The target is a putative NAD-binding phosphogluconate dehydrogenase-like protein from Alphaproteobacteria.

Target sequence: MSVKTILFLGFGEVGQALAAALQVRADLTLKTFDLNLADASSAVARAAARLEIVRCRTAVEAAHGADLIISAVTAAQTISAAQSLTGGLKRGAIYLDLNSAAPGTKFEAALAIEGTGGRFIEASVMSPIYPQTIAAPILLSGRHARDVLPVLQGLGFTGAKFCSDSWGRASATKLCRSVMIKGLEALITESLLAARFHGVEDEVLASLNNLFPHPDWPGYARYMISRTLEHGTRRAEEMFEAVKTVEQAGLSALMARATAHRQAEMPAFASALREADLIRMLDAIRAQLTQEEAAQ

Starting binder sequence: STRARLRNQLEVLPRIFGRIFKKKLREFIEDFKRTGSLQAIINFLKTVGVLARLFFENAAALVRENRAREREERARQ

Backbone model:
């Protein structure tokens, strides 16, 4: 199978990073479709112009002639993005789904793609896309994953590896891990804000180090809180997929759901990112919380 | 054990596929109420056929992977 035409379905950070890596290849035609392209002032529209990528007006136009579709939308858009292509996707097209979506969400997207004769690949990006971009570690799953792996490696996906012939395992692995990683960010945020209001943050930090030794708990805590301030909206979307993943295992998703809500709240306090140390960051968040309460 | 792991994986799969089937059935009922068309019936049956194929392909893959793991465990003993 020779890939000549690549569609970037969704043109946010991941799509842009991959397009930049692939645009240097003269043998490829690159095109994109993203709902924000309709707004010429959007960051997406400016990026597409800067990268000189063909900007499609409709999903059907975008699907036409595409050999490989790289789907990097939001977790919430995973199913609808796949469904939008069904009117124009050619038989045998490779649909590479990079979204951090629950197994059931991926299966439903796969149903749409496989129903048209396309080849759905479950892909899980296992690191931030930067700095590695196209070389980032990616786990591939599904009945087509073995056959497609060398095709992707030839395009520069040098971090891509086979995970399983069955869908759901890579996405479940990533999202169960996210319960811990994003959950810890939310837990430390809630715990240390409360501790700061009570004036006991030093005692809490010391206690954490006794049980879970770390060379720099204040620095690590600041880092975790900073992730919620900077990325909380995206993390919340991913955590709602983690909720689905936990529930698909037959469990109540108490911690994942609480995490999603905490992560969603934190970007409102993003100005606290300016503070270089933990205590100043906590106090900046406190000040904004106190101002909001007084204004109510 | 490997058998318990396979049983658990095979219990999750019907839960996921059942939820998708119920969603597609609901969508079909709404479409048929609106249109009354034979095409709605055809589209639904086609969707069910693809869904069944995906279910069995994934289940078969899980069985193969677990049998391979059992062979590796036995060889180490």
């Amino acid at each position: 199978m020779s890939v000549k035409t690549i569609l970037f379905l969704g043109f946010g950070e991941v799509g842009q990073a991959l397009a930049a890596a692939l645009q240097v290849r003269a043998d490829l035609t690159l095109k994109t479709f993203d709902l924000n392209l309709a707004d010429a002032s959007s960051a997406v529209a400016r990026a597409a112009a800067r990268l000189e990528i063909v900007r499609c007006r409709t999903a059907v136009e975008a699907a036409h002639g595409a050999d490989l579709i790289i789907s990097a939308v939001t977790a919430a858009q995973t199913i609808s993005a796949a469904q939008s292509l069904t009117g124009g996707l050619k038989r045998g097209a490779i649909y590479l789904d990079l979204n951090s979506a629950a197994p059931g969400t991926k299966f439903e997207a796969a149903l749409a793609i496989e129903g048209t004769g396309g080849r759905f690949i479950e892909a899980s990006v296992m690191s931030p896309i930067y700095p590695q971009t196209i070389a980032a570690p990616i786990l591939l799953s599904g009945r087509h994953a073995r056959d497609v792996l060398p095709v992707l490696q030839g395009l520069g996906f040098t971090g891509a590896k086979f995970c399983s012939d069955s869908w759901g395992r890579a996405s479940a692995t990533k999202l169960c891990r996210s319960v811990m990683i994003k959950g810890l960010e939310a837990l430390i945020t809630e715990s240390l804000l409360a501790a700061r209001f009570h004036g006991v943050e030093d005692e809490v930090l010391a206690s954490l180090n006794n049980l879970f030794p770390h060379p720099d708990w204040p620095g690590y805590a600041r880092y975790m809180i900073s992730r919620t301030l900077e990325h909380g909206t995206r993390r919340a979307e991913e955590m709602f997929e983690a909720v689905k993943t936990v529930e698909q295992a037959g469990l109540s998703a108490l911690m994942a759901r609480a995490t999603a809500h905490r992560q969603a709240e934190m970007p409102a306090f993003a100005s606290a990112l300016r503070e270089a140390d933990l205590i100043r960051m906590l106090d900046a968040i406190r000040a904004q919380l106190t101002q909001e309460e007084a204004a109510q | 054990s490997t058998r318990a792991r396979l049983r658990n994986q095979l219990e999750v799969l019907p839960r996921i596929f059942g939820r998708i089937f119920k969603k597609k059935l609901r969508e079909f009922i709404e479409d048929f109420k609106r249109t009354g068309s034979l095409q709605a019936i055809i589209n639904f049956l086609k969707t069910v056929g693809v869904l069944a194929r995906l279910f069995f392909e994934n289940a078969a893959a899980l069985v193969r992977e677990n049998r391979a793991r059992e062979r590796e465990e036995r060889a180490r003993q």

All structures and outcomes here were computed rather than measured, and real binding may differ.

## Mutant 1: positions 54 and 61

The first mutant changed the binder's L to F at position 54 and A to H at position 61, both in its second helix. L54 had rested against the target's L111, E114 and W167, and A61 against the loop residues D165 and S166.

The pair was expected to hurt badly, so the starting design remained the incumbent, the best so far. Both new residues kept their partners, and F54 added A110, but the binder's V50 left E114 and G115, and its I20 left E108. Bulky rings may have pushed neighbouring contacts apart, though either change could be responsible.

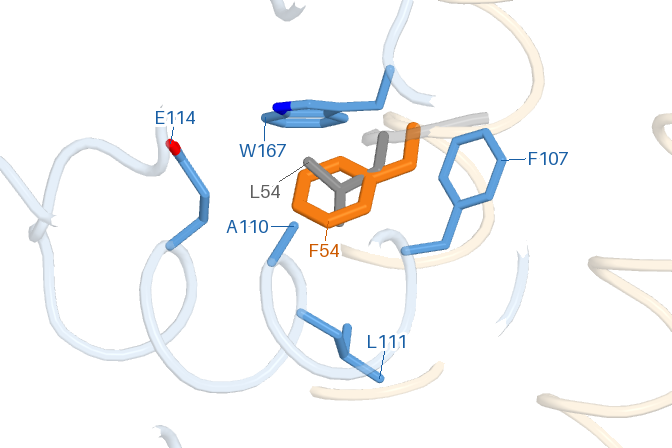
L to F at position 54 beside target F107, A110, L111, E114 and W167, with the old side chain gray, the new one orange and target residues blue. Throughout, dashed lines are the polar contacts of just the one model drawn; the text follows the consensus of the predictions, so the two can differ.

## Mutant 2: positions 58 and 62

Next came N to V at position 58 and L to Y at position 62. N58 had touched the target's F107 and S166 and hydrogen-bonded to the backbone of W167, while L62 lay against S166.

These changes were expected to hurt severely and were dropped. The model could not place the binder reliably, leaving the new contacts unknown. Valine cannot make asparagine's side-chain hydrogen bond, and tyrosine may have crowded the loop.

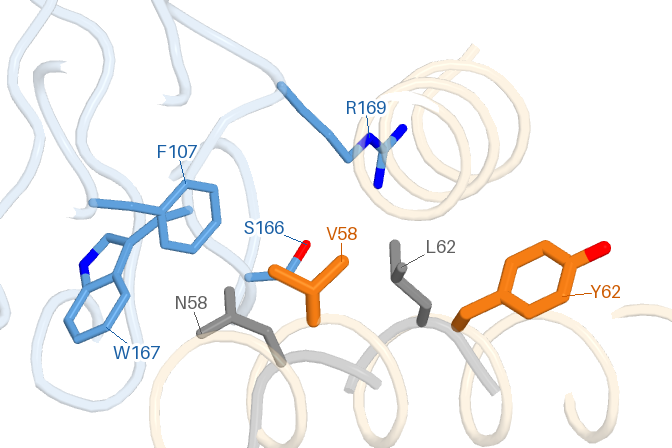
N to V at position 58 and L to Y at position 62, overlaid on the earlier pose near target F107, S166, W167 and R169.

## Mutant 3: positions 50 and 57

This mutant combined V to W at position 50 with E to Q at position 57. V50 had covered the target's L111, E114 and G115, and E57 had formed a salt bridge with R143.

Little difference was expected, and the incumbent stayed. Q57 hydrogen-bonded to R143, plausibly standing in for the charge pair. W50 retained E114 and G115 but lost L111, and the binder's R53 gave up its salt bridge to E114.

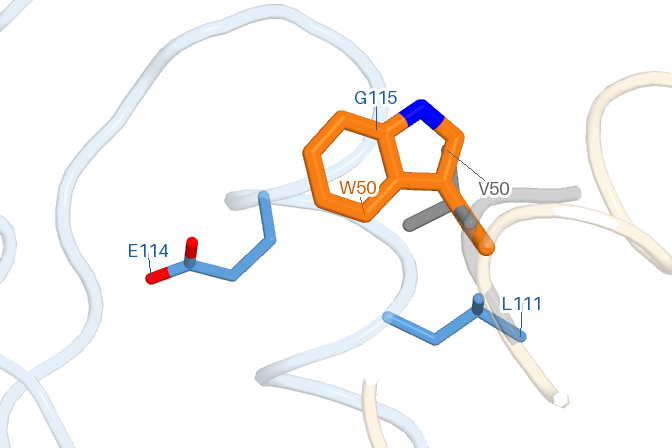
V to W at position 50, with target L111, E114 and G115.

## Mutant 4: positions 19 and 62

The changes were R to A at position 19, in the first helix, and L to I at position 62. R19 had made no lasting contact with the target, whereas L62 leaned on S166.

Together they were expected to help, and this mutant became the incumbent. A19 also stayed clear of the target, I62 only grazed S166, and the binder's K24 settled against its salt-bridge partner, E108. Alanine suits helices and may have steadied this one, but the contacts offered no clear explanation.

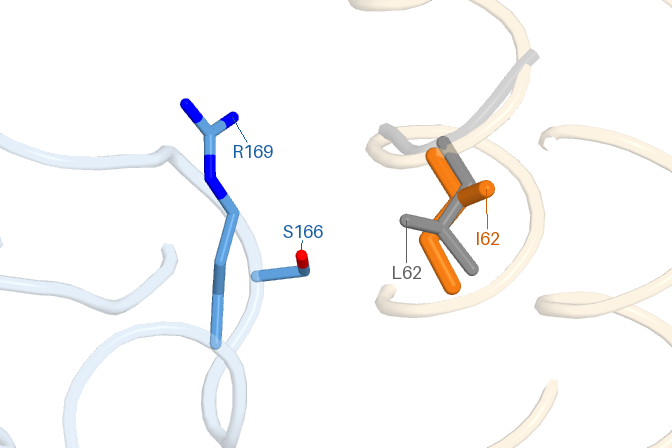
L to I at position 62, near target S166 and R169.

## Mutant 5: positions 54 and 59

The new incumbent received L to M at position 54 and A to R at position 59. L54 had sat among the target's L111, E114 and W167, and A59 had no regular partner.

The changes were expected neither to help nor to hurt, and were not kept. M54 reached F107 and A110 while losing E114, and R59 found no steady contact. Flexible methionine apparently fitted this largely hydrophobic patch.

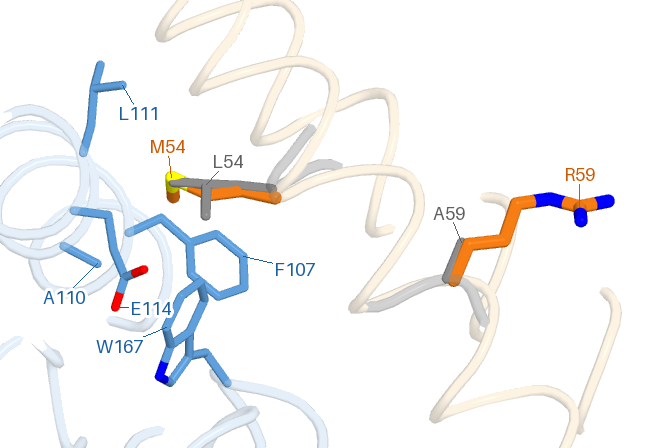
L to M at position 54 and A to R at position 59, with target F107, A110, L111, E114 and W167.

## Mutant 6: positions 17 and 54

Here L to M at position 54 was paired with F to A at position 17. F17 had pressed against the target's F107, and L54 still met L111, E114 and W167.

This combination was expected to help, and it replaced the incumbent. A17 lost contact with the target, but M54 added F107 and A110 to leucine's partners. The binder's L51 also reached F107, and its I16 gained P103 and G104, although R15 left Q248. Removing the ring may have let the helices settle around F107. Since M54 had brought no gain alongside R59, the benefit may have depended on A17, which was never tested alone.

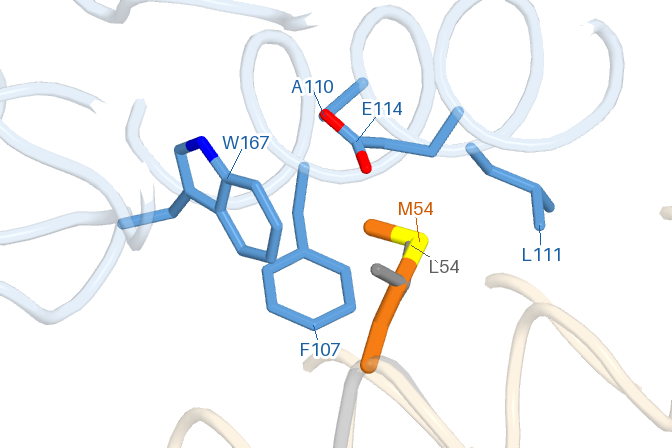
L to M at position 54, among target F107, A110, L111, E114 and W167.

## Mutant 7: positions 20 and 22

The incumbent, now carrying A17, A19, M54 and I62, was given I to L at position 20 and K to R at position 22. I20 had contacted the target's F107 and E108, while K22 lay outside the interface.

No real effect was expected, so both were set aside. L20 extended to L111, but M54 lost E114 and N58 lost F107, perhaps an even trade. R22 remained uninvolved.

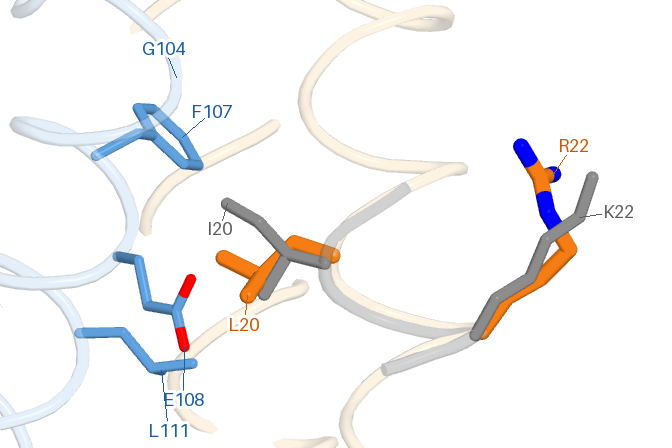
I to L at position 20 and K to R at position 22, with target G104, F107, E108 and L111.

## Mutant 8: positions 41 and 46

Two second-helix residues without steady target contacts were changed: I to V at position 41 and K to R at position 46.

Predicted binding was essentially unchanged, and the incumbent stood. Neither replacement engaged the target, and both preserved the original chemistry, which probably explains the result.

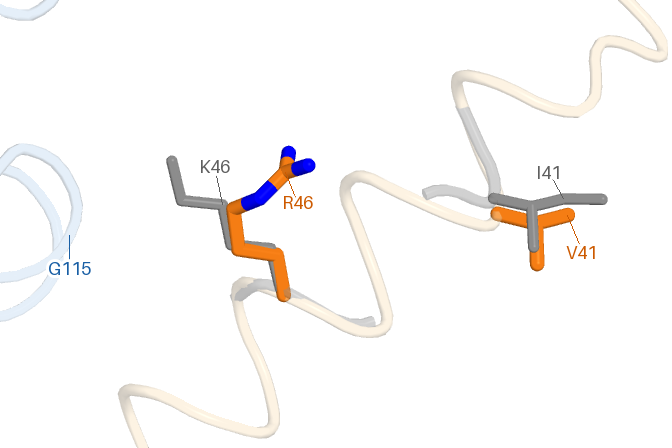
I to V at position 41 and K to R at position 46, shown with target G115.

## Mutant 9: positions 30 and 57

This mutant carried E to A at position 30 and E to I at position 57. E30 had no stable partner on the target, while E57 paired with the positive R143.

The incumbent held, as the changes were expected to make little difference. A30 stayed out of contact, and I57 lay against R143 without a salt bridge. Like Q57 earlier, it suggested that this charge pair was dispensable.

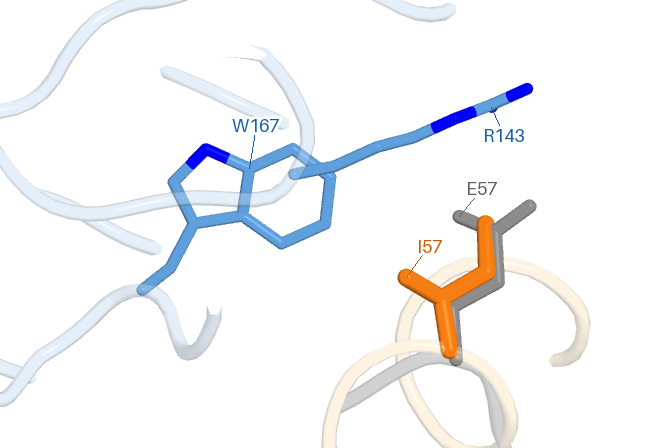
E to I at position 57, beside target R143 and W167.

## Mutant 10: positions 13 and 61

The changes were L to I at position 13 and A to I at position 61. L13 had touched the target's F107, and A61 had nestled against D165 and S166.

They were expected to hurt greatly and were discarded. I13 no longer held F107. I61 kept its partners, but the binder's E65 lost its close fit against S164. As with histidine, a larger residue at 61 may have crowded the loop, although the loss at 13 could also account for the result.

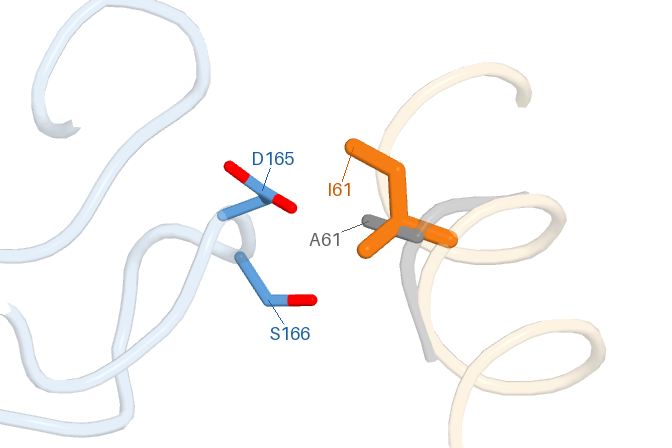
A to I at position 61, next to target D165 and S166.

## Mutant 11: positions 20 and 55

I to L at position 20 returned, now with F to Y at position 55. I20 had rested on the target's F107 and E108, while F55 only brushed F107.

The expected effect was neutral, leaving the incumbent in place. Again L20 gained L111 while N58 lost F107, suggesting that leucine merely redistributed contacts. Y55 remained at the fringe.

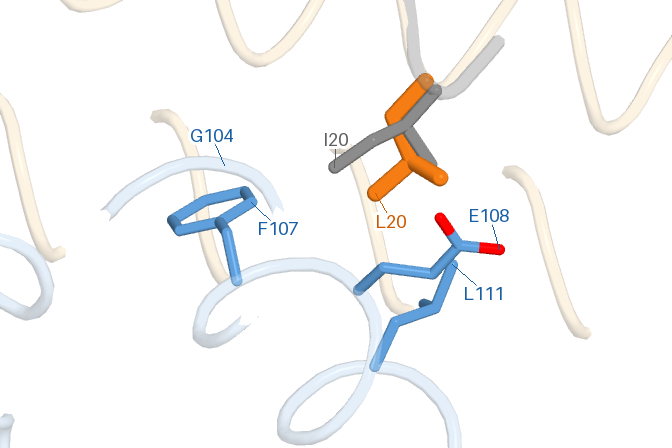
I to L at position 20, with target G104, F107, E108 and L111.

## Mutant 12: positions 46 and 57

Next were K to V at position 46 and E to D at position 57. K46 had no persistent target contact, and E57 bridged to R143.

Neither help nor harm was expected, and the mutant was not adopted. V46 stayed off the interface, and the shorter D57 preserved the salt bridge, consistent with a forgiving position.

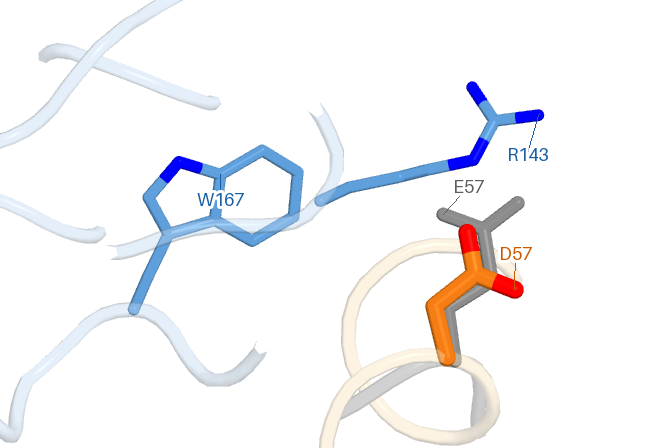
E to D at position 57, near target R143 and W167.

## Mutant 13: positions 12 and 20

In the first helix came V to R at position 12 and I to N at position 20. V12 had skimmed the target's Q248 and A249, and I20 had lain against F107 and E108.

This pair was expected to hurt substantially, so the incumbent remained. R12 hydrogen-bonded to the backbone of Q248 and A249, but N20 and L13 both lost F107, and I16 lost P103 and Q248. Polar asparagine probably suited the aromatic ring poorly, and arginine may have displaced the helix.

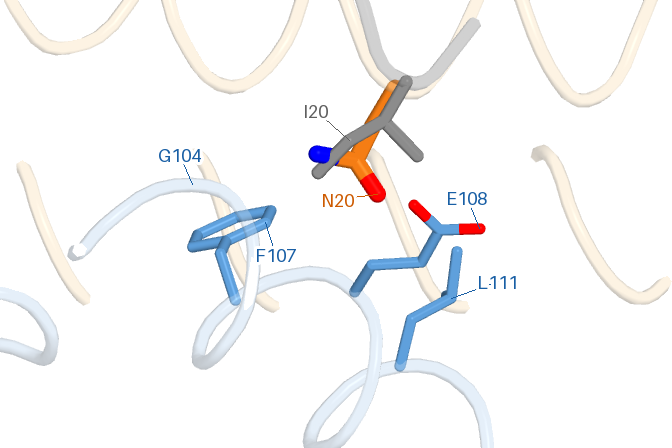
I to N at position 20, with target G104, F107, E108 and L111.

## Mutant 14: positions 47 and 55

This mutant introduced T to I at position 47 and F to P at position 55. T47 had contacted the target's L111, and F55 had been at the edge of F107.

The changes were expected to hurt badly and were abandoned. No trustworthy binding arrangement emerged. Proline lacks the backbone hydrogen that a helix needs, making it the likelier cause, though I47 could not be cleared.

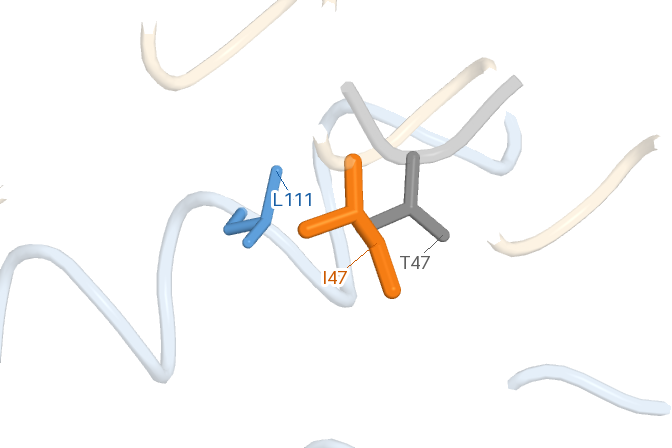
T to I at position 47, overlaid on the earlier pose beside target L111.

## Mutant 15: positions 16 and 65

The changes were I to Q at position 16 and E to M at position 65. I16 had spanned the target's P103, G104, F107 and Q248. E65 had hydrogen-bonded to S164 and the backbone of D165, despite the latter's negative charge, and formed a salt bridge with R169.

The mutant was expected to hurt markedly and was rejected. Q16 kept only glancing contacts, L13 and L51 lost F107, and M65 simply lay against R169. A polar residue in a hydrophobic patch and a hydrophobic one in a polar network probably each carried a cost.

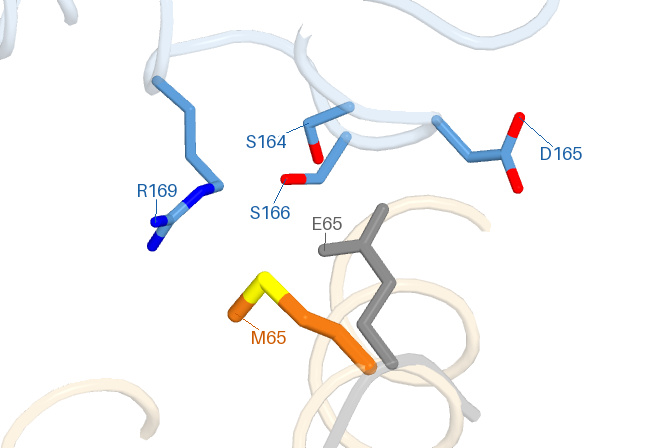
E to M at position 65, with target S164, D165, S166 and R169.

## What the predictions favor

The best design was mutant 6, with a confidently modelled interface and better predicted binding than the start. It carried F to A at position 17, R to A at position 19, L to M at position 54 and L to I at position 62.

Final binder sequence: STRARLRNQLEVLPRIAGAIFKKKLREFIEDFKRTGSLQAIINFLKTVGVLARMFFENAAAIVRENRAREREERARQ

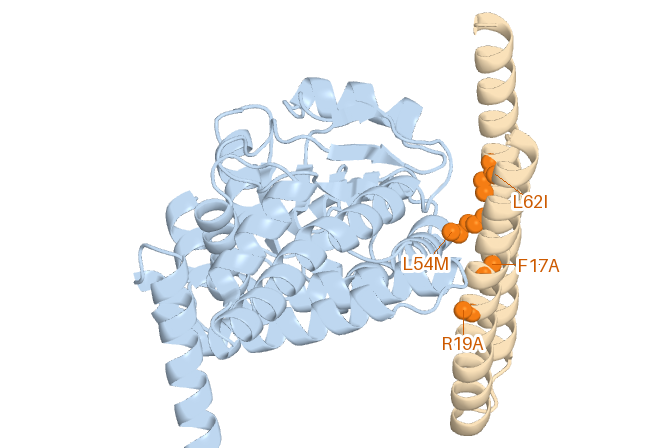
The final complex, with the target pale blue, the binder pale orange and side chains differing from the start as orange spheres.

Because changes came in pairs, these preferences are inferences. Around the target's F107 and L111, the predictions favor aliphatic binder residues: L13, I16, isoleucine or leucine at 20, L51 and flexible M54, with a small residue at 17. Along the target's loop from S164 to R169, they favor a small A61 flanked by the hydrogen-bonding N58 and acidic E65. The binder's K23 and K24 complemented the target's E108 but were never varied, while position 57 tolerated acidic, polar and hydrophobic residues.

The predictions argue against polar residues at 16 or 20, bulk at 61, hydrophobic replacements at 58 or 65, and proline within the second helix.